Mutating a nanobody against a Sphingomonas PqqD family protein

The target was a PqqD family protein from an unclassified Sphingomonas: MDIAPDAIIVRTSEALATEVDGEVVLIRIEDGVYFGLDQIGTEIWRRLAAPKQVSVLFEELREHFEGDSGRIEQETLAFLAELAENRLVLPA

The starting binder was a 116-residue nanobody (VHH): QVQLQESGGGLVQAGGSLRLSCVASGRSIELDTMVWFRQAPGKERKFVAAIFLEDTTYAESVKGRFTISRDNAKNTVHLQMNSLKPEDTAVYYCHSRFPGMTEEYWGKGTQVTVSS

Predicted structure:
């Protein structure tokens, strides 16, 4: 995982998003590949509606979810890295 | 896409040991949450152990006897099972899920039979 806490992350304009039963499905426009997000992934995606600094995102998620804050941060970083690898989010 | 293949099951006497392996292909599972489940005949599938990065969690019934580990270079997760009991008899399944995503993958399972 190689995303710094002070990095600012934005959604790509090259994906479509829809919701099914309260969970986001992303469709990458270039090849039509689908990415289903679970409840936590959906919440993270919603918080990226505008550019978001990673450290601010961590603070928001700690307030929103119960659980070990260290685990939440590690899972969030893994998720963000996967979105970036698939060109669904970008550095600002 | 991830494909999971379990191995290492078999018949063993109570008190013995087995080491299960789950080899993944398709992509790296380094950042996945990897889980072992087991299912005895006629029962629901039950959680055994999970690993995410270096963080491990165990069902109370296996703590101290089972150890989950990963070998990222071989894209493999292991379950070392010591001090086996007849109650551990089950089909053991490997499961993978990436944080924040709904896709999950299951192996076909490997049978573990512990005789008294």
């Amino acid at each position: 995982m190689d995303i710094a806490p002070d990095a600012i992350i934005v959604r790509t304009s090259e994906a479509l998003a829809t919701e099914v039963d309260g969970e986001v499905v992303l469709i990458r426009i270039e090849d039509g590949v689908y990415f289903g997000l679970d409840q936590i992934g959906t919440e993270i995606w919603r918080r990226l509606a505008a550019p978001k600094q990673v450290s601010v995102l961590f603070e928001e998620l700690r307030e929103h979810f119960e659980g070990d804050s260290g685990r939440i941060e590690q899972e969030t970083l893994a998720f963000l890295a996967e979105l970036a690898e698939n060109r669904l989010v970008l550095p600002a | 896409q991830v494909q999971l293949q379990e191995s290492g099951g078999g018949l063993v006497q109570a008190g013995g040991s087995l080491r299960l392996s789950c080899v993944a292909s398709g992509r790296s599972i380094e950042l996945d949450t990897m889980v072992w489940f087991r299912q005895a005949p006629g029962k629901e599938r039950k959680f055994v152990a999970a690993i995410f990065l270096e963080d491990t969690t165990y069902a109370e019934s296996v703590k101290g006897r089972f150890t989950i580990s990963r070998d990222n270079a071989k894209n493999t997760v292991h379950l070392q099972m010591n001090s086996l009991k007849p109650e551990d008899t089950a089909v053991y399944y490997c499961h993978s899920r990436f944080p924040g995503m709904t896709e999950e993958y299951w192996g076909k399972g490997t049978q573990v039979t512990v005789s008294s």

The site combined a helical surface of the target, running from R71 to E82, with its N-terminal M1 and the strand-to-loop stretch G36, L37 and D38. The nanobody met the helix and M1 with L31 of CDR1 and F52, L53 and D55 of CDR2, while CDR3 residues R97 to T102 spanned the helix and the G36 stretch. Numbering is sequential along each chain and follows no antibody scheme. All structures and outcomes here were computed, and none was measured in an experiment. Each round made one mutation in the parent sequence, meaning the best design up to that point.

Round 1 tried L53→E in CDR2, and predicted affinity decreased sharply. The leucine had rested against target M1 and Q74, whereas the glutamate only grazed Q74. Binder L31 lost its contact with M1 as well. This suggests that the two leucines and the methionine formed a small hydrophobic cluster, which a charged side chain could not sustain.

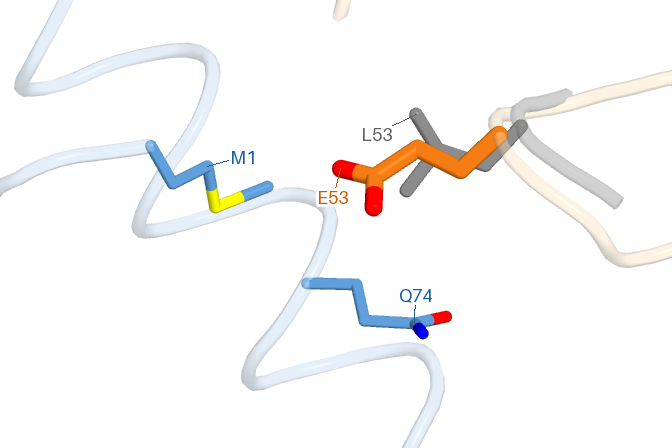
L53→E beside target M1 and Q74, with the old side chain in gray, the new one in orange and target residues in blue. The close-ups each come from a single predicted structure, whose polar contacts are dashed; some don't hold up in repeat predictions, and the text doesn't count them.

In round 2, G100→T in CDR3 scored far below the parent sequence. The glycine's backbone had been hydrogen bonded to the backbone of target D38, and with threonine there the nanobody could not be placed reliably. Backbone pairing brings two chains very close, so there was probably little room for a branched side chain.

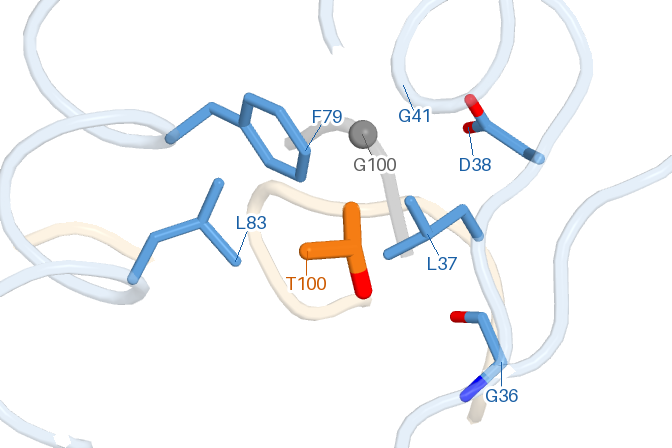
G100→T laid onto the parent's pose, with target G36, L37, D38, G41, F79 and L83.

L53→R, in round 3, was computed to be unfavorable, though less so than glutamate. Arginine still lay against target Q74, perhaps using the long hydrocarbon part of its side chain, but neither it nor binder L31 touched target M1. Both charges had therefore cost the same methionine contacts, which points to a need for nonpolar surface here.

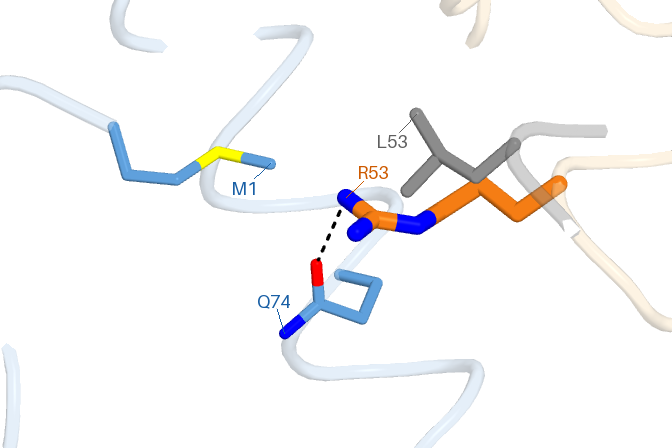
L53→R with target M1 and Q74.

Round 4 made R97→Y in CDR3, a mutation expected to reduce affinity. The arginine had formed a salt bridge with target D38, while the tyrosine found no lasting contact with the target. Tyrosine is large and can donate a hydrogen bond, but it lacks the positive charge that complements an aspartate.

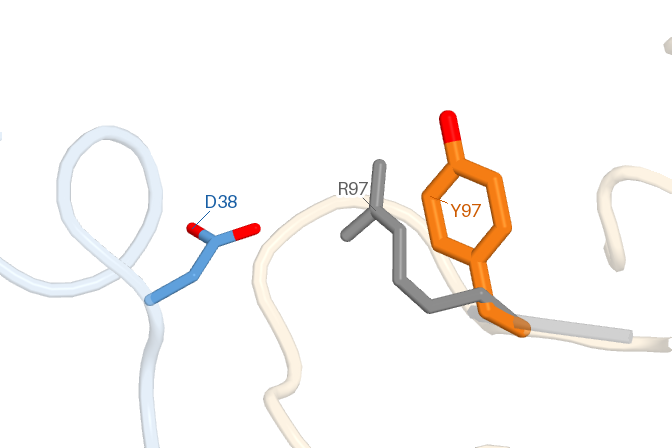
R97→Y with target D38.

In round 5, F52→L in CDR2 was predicted to be very harmful. The phenylalanine had lain across R71, Q74 and E75 of the target helix, and the leucine variant had no dependable binding pose. Those target residues have polar tips, but their methylene groups can form a bed for a flat ring. Leucine kept the hydrophobic character and presumably lacked the shape.

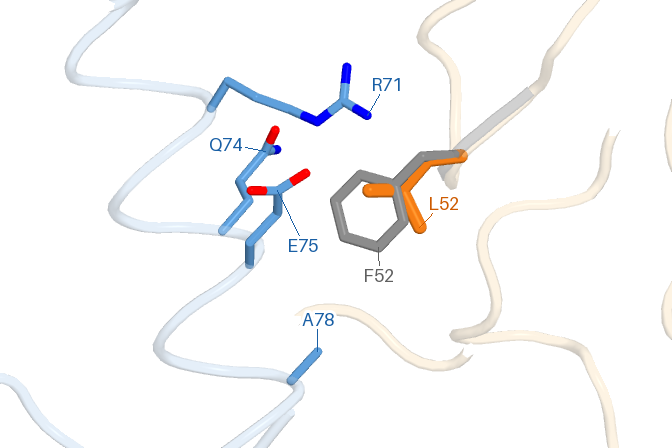
F52→L laid onto the parent's pose, with target R71, Q74, E75 and A78.

Predicted affinity also fell steeply with F52→D in round 6. An aspartate might seem a plausible partner for target R71, but no convincing complex emerged. The mutation removed the ring that had covered the helix and put a negative charge near target E75, and either could have contributed.

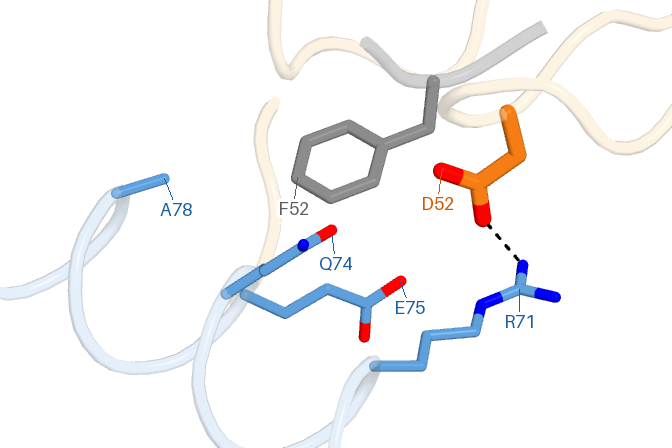
F52→D with target R71, Q74, E75 and A78.

Round 7 tested F52→W, which scored far below the parent sequence. Tryptophan sat against target R71, Q74 and E75 just as phenylalanine had, so the contacts do not explain the loss. The larger ring may have fitted less comfortably, but in any case being aromatic and touching the same residues was not enough.

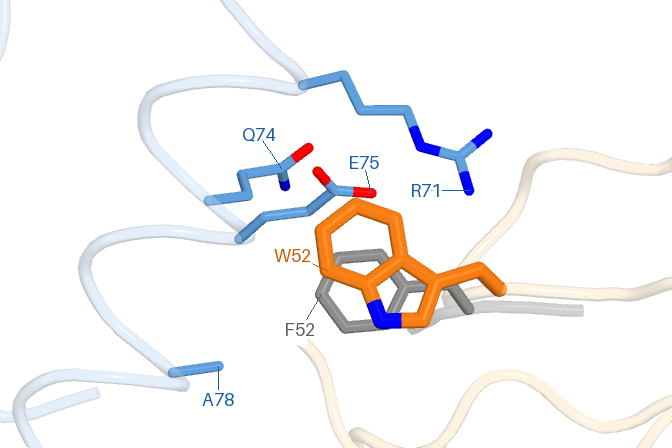
F52→W with target R71, Q74, E75 and A78.

F98→S in CDR3, the mutation of round 8, was computed to be strongly unfavorable. The phenylalanine had covered target A78 and E82, one helical turn apart, and the serine variant's placement was uncertain. An alanine leaves space on a helix surface for a bulky partner, and a small polar serine probably could not fill it.

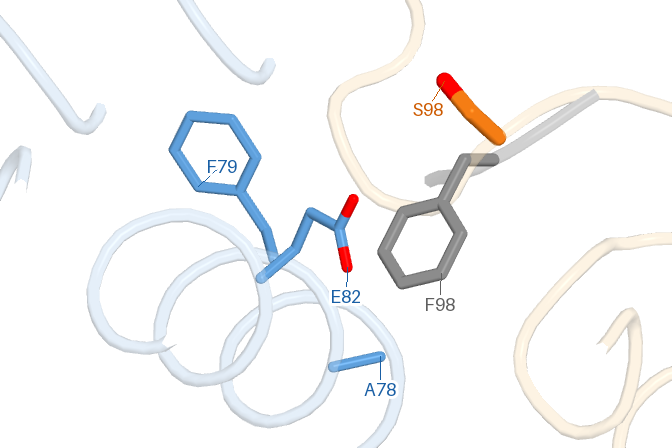
F98→S laid onto the parent's pose, with target A78, F79 and E82.

Round 9 returned to CDR2 with F52→S, which was expected to reduce affinity greatly. Without the ring against target R71, Q74 and E75, the nanobody again had no well-defined position. With aliphatic, acidic, small polar and larger aromatic replacements all faring badly, this position appeared to depend on the particular size and shape of phenylalanine.

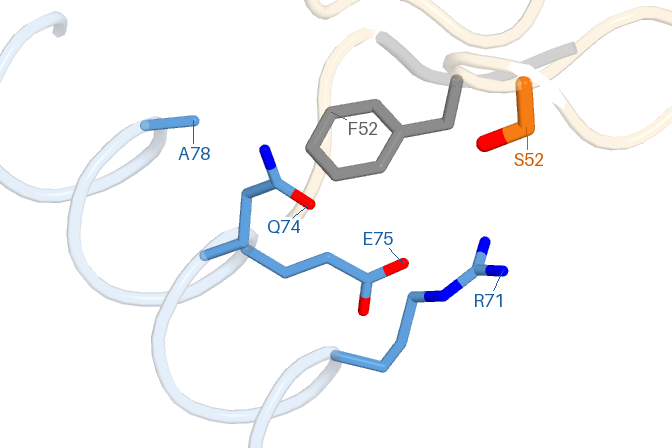
F52→S with target R71, Q74, E75 and A78.

In round 10, M101→I in CDR3 brought a large decrease in predicted affinity. Methionine had touched target L37, F79 and E82, linking the loop and helix sides of the site, whereas isoleucine gave no trustworthy pose. The two are similar in size and both hydrophobic, but methionine is unbranched and flexible. It may have reached into a space that the shorter, β-branched isoleucine could not.

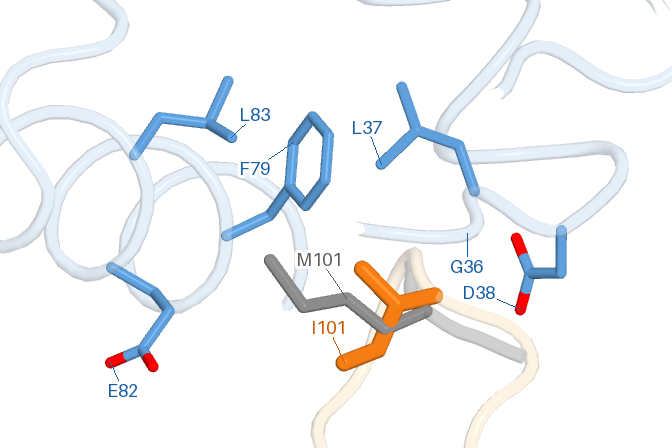
M101→I laid onto the parent's pose, with target G36, L37, D38, F79, E82 and L83.

Round 11 introduced R97→P, and it was predicted to be severely harmful. The side chain that had paired with target D38 was gone, and the complex could not be modelled with confidence. Proline also restricts the backbone and removes its amide hydrogen, so it may have distorted the start of CDR3 and displaced the contact residues that follow.

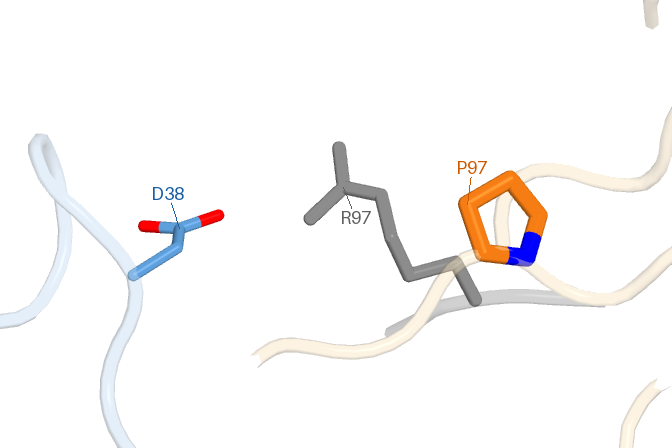
R97→P laid onto the parent's pose, with target D38.

R97→D scored far below the parent sequence in round 12. Where arginine had offered target D38 an opposite charge, aspartate offered a like one, and no reliable pose was found. Repulsion would be a reasonable explanation for why this cost more than the neutral tyrosine had.

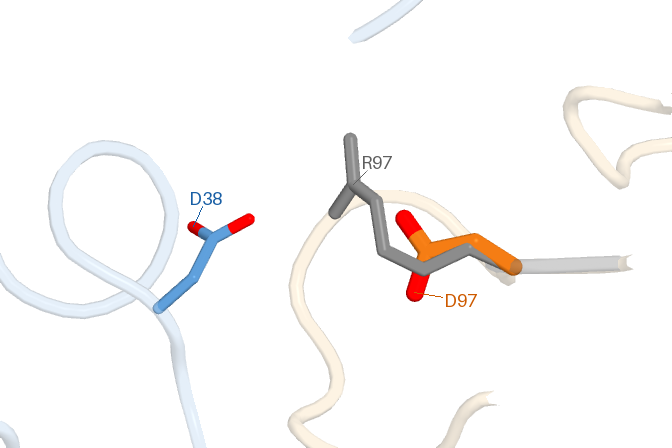
R97→D laid onto the parent's pose, with target D38.

Round 13 moved to CDR1 with L31→V, which was computed to be highly unfavorable. Leucine had reached both M1 and A78 of the target, while valine, one carbon shorter, kept only A78. As with both mutations at binder position 53, a poorer outcome accompanied lost contact with M1, which supports the idea that the hydrophobic cluster there mattered.

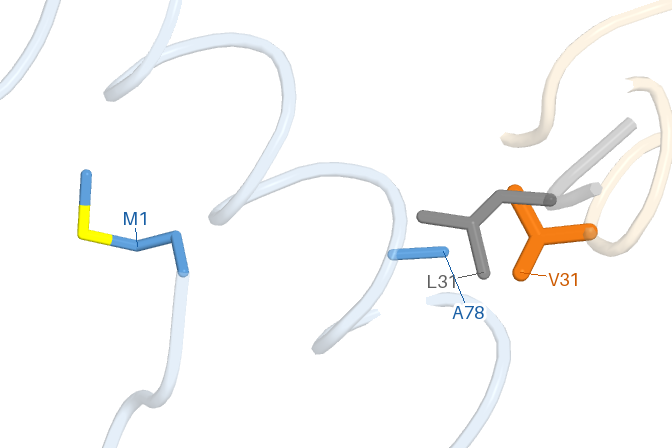
L31→V with target M1 and A78.

With G100→D in round 14, predicted affinity decreased. The nanobody adopted a different pose, in which the aspartate had no consistent target contact and the glycine's backbone hydrogen bond to target D38 was gone. An acid close to D38 may have been unwelcome, but neutral threonine had also done poorly. Crowding, or a need for glycine's backbone flexibility, would fit both results.

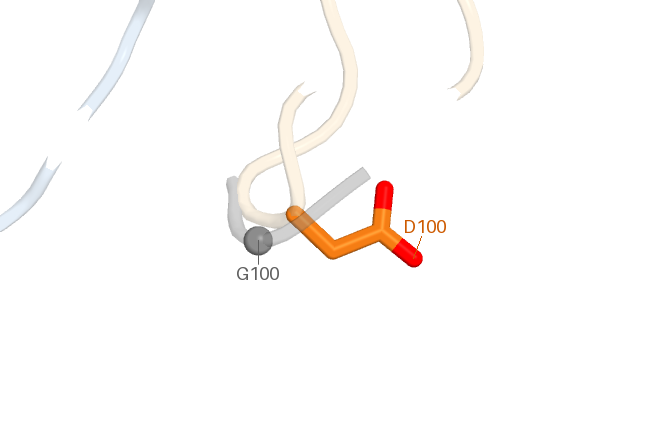
G100→D with the parent binder laid onto the new pose, where no target residue is close enough to be drawn.

Round 15 tried T102→K in CDR3, and it was expected to enhance affinity. Threonine had touched target G36, L37 and D38, pairing backbone to backbone with G36 and also hydrogen bonding to it through the side chain. Lysine gave up that side-chain bond and the D38 contact, but kept the backbone pairing and stayed against G36 and L37. It also reached target E23, lying against it and forming a salt bridge, which was the likely source of the gain. This variant became the parent sequence.

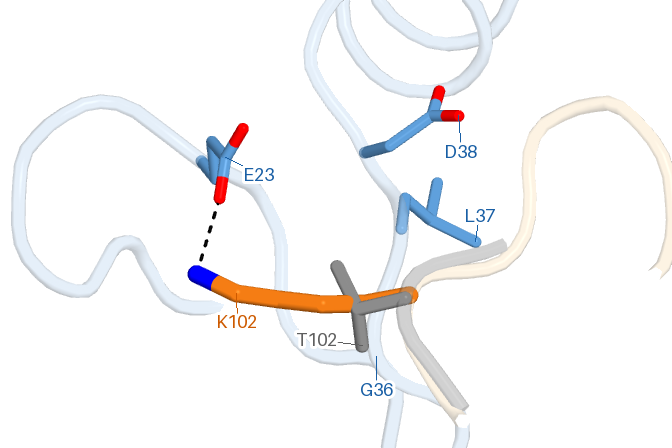
T102→K with target E23, G36, L37 and D38.

In round 16, P99→F was added in CDR3 and scored above the parent sequence carrying K102, so it too was kept. Proline had touched only target E75. Phenylalanine retained that contact and extended to I40, I72 and T76, a largely hydrophobic patch spanning two helical segments of the target. The ring probably buried surface that the compact proline had left uncovered.

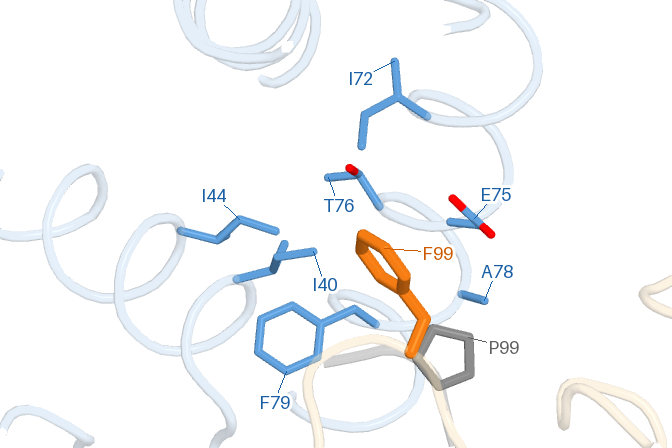
P99→F with target I40, I44, I72, E75, T76, A78 and F79.

The best design overall carried T102→K and P99→F, and its predicted affinity was higher than that of the starting nanobody: QVQLQESGGGLVQAGGSLRLSCVASGRSIELDTMVWFRQAPGKERKFVAAIFLEDTTYAESVKGRFTISRDNAKNTVHLQMNSLKPEDTAVYYCHSRFFGMKEEYWGKGTQVTVSS

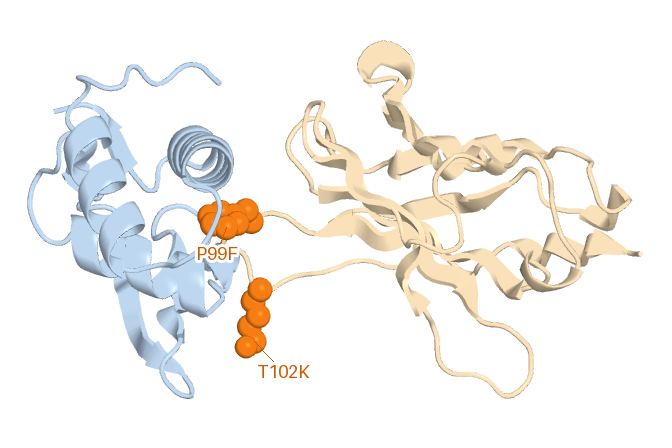
The whole final complex, with the target in pale blue, the binder in pale orange and the mutated side chains F99 and K102 as orange spheres.

The final interface was modelled with moderate confidence. Most of the original contacts persisted, and binder F52 also touched target A78. A salt bridge between binder D55 and target R71, present at the start, no longer appeared. Since D55 was never mutated, its contribution remained unknown.

For this target, the predictions favor closely fitted hydrophobic side chains along the helical surface. That means phenylalanine at binder position 52 over target R71, Q74 and E75, at 98 over A78 and E82, and at 99 against I40, I72 and T76. They also favor a flexible methionine at 101 against target L37 and F79, and leucines at 31 and 53 around target M1. On the strand and loop side, they favor backbone pairing from binder G100 to target D38 and from position 102 to target G36, with long positive side chains, R97 and K102, meeting target D38 and E23.

The predictions argue against charge at binder position 53, loss of the positive charge at 97, a side chain at 100, and smaller residues at 31 or 98. Even the conservative-looking F52→W, L31→V and M101→I were computed to be very costly. The favored mutations preserved a position's main contacts while reaching neighboring target residues with complementary chemistry.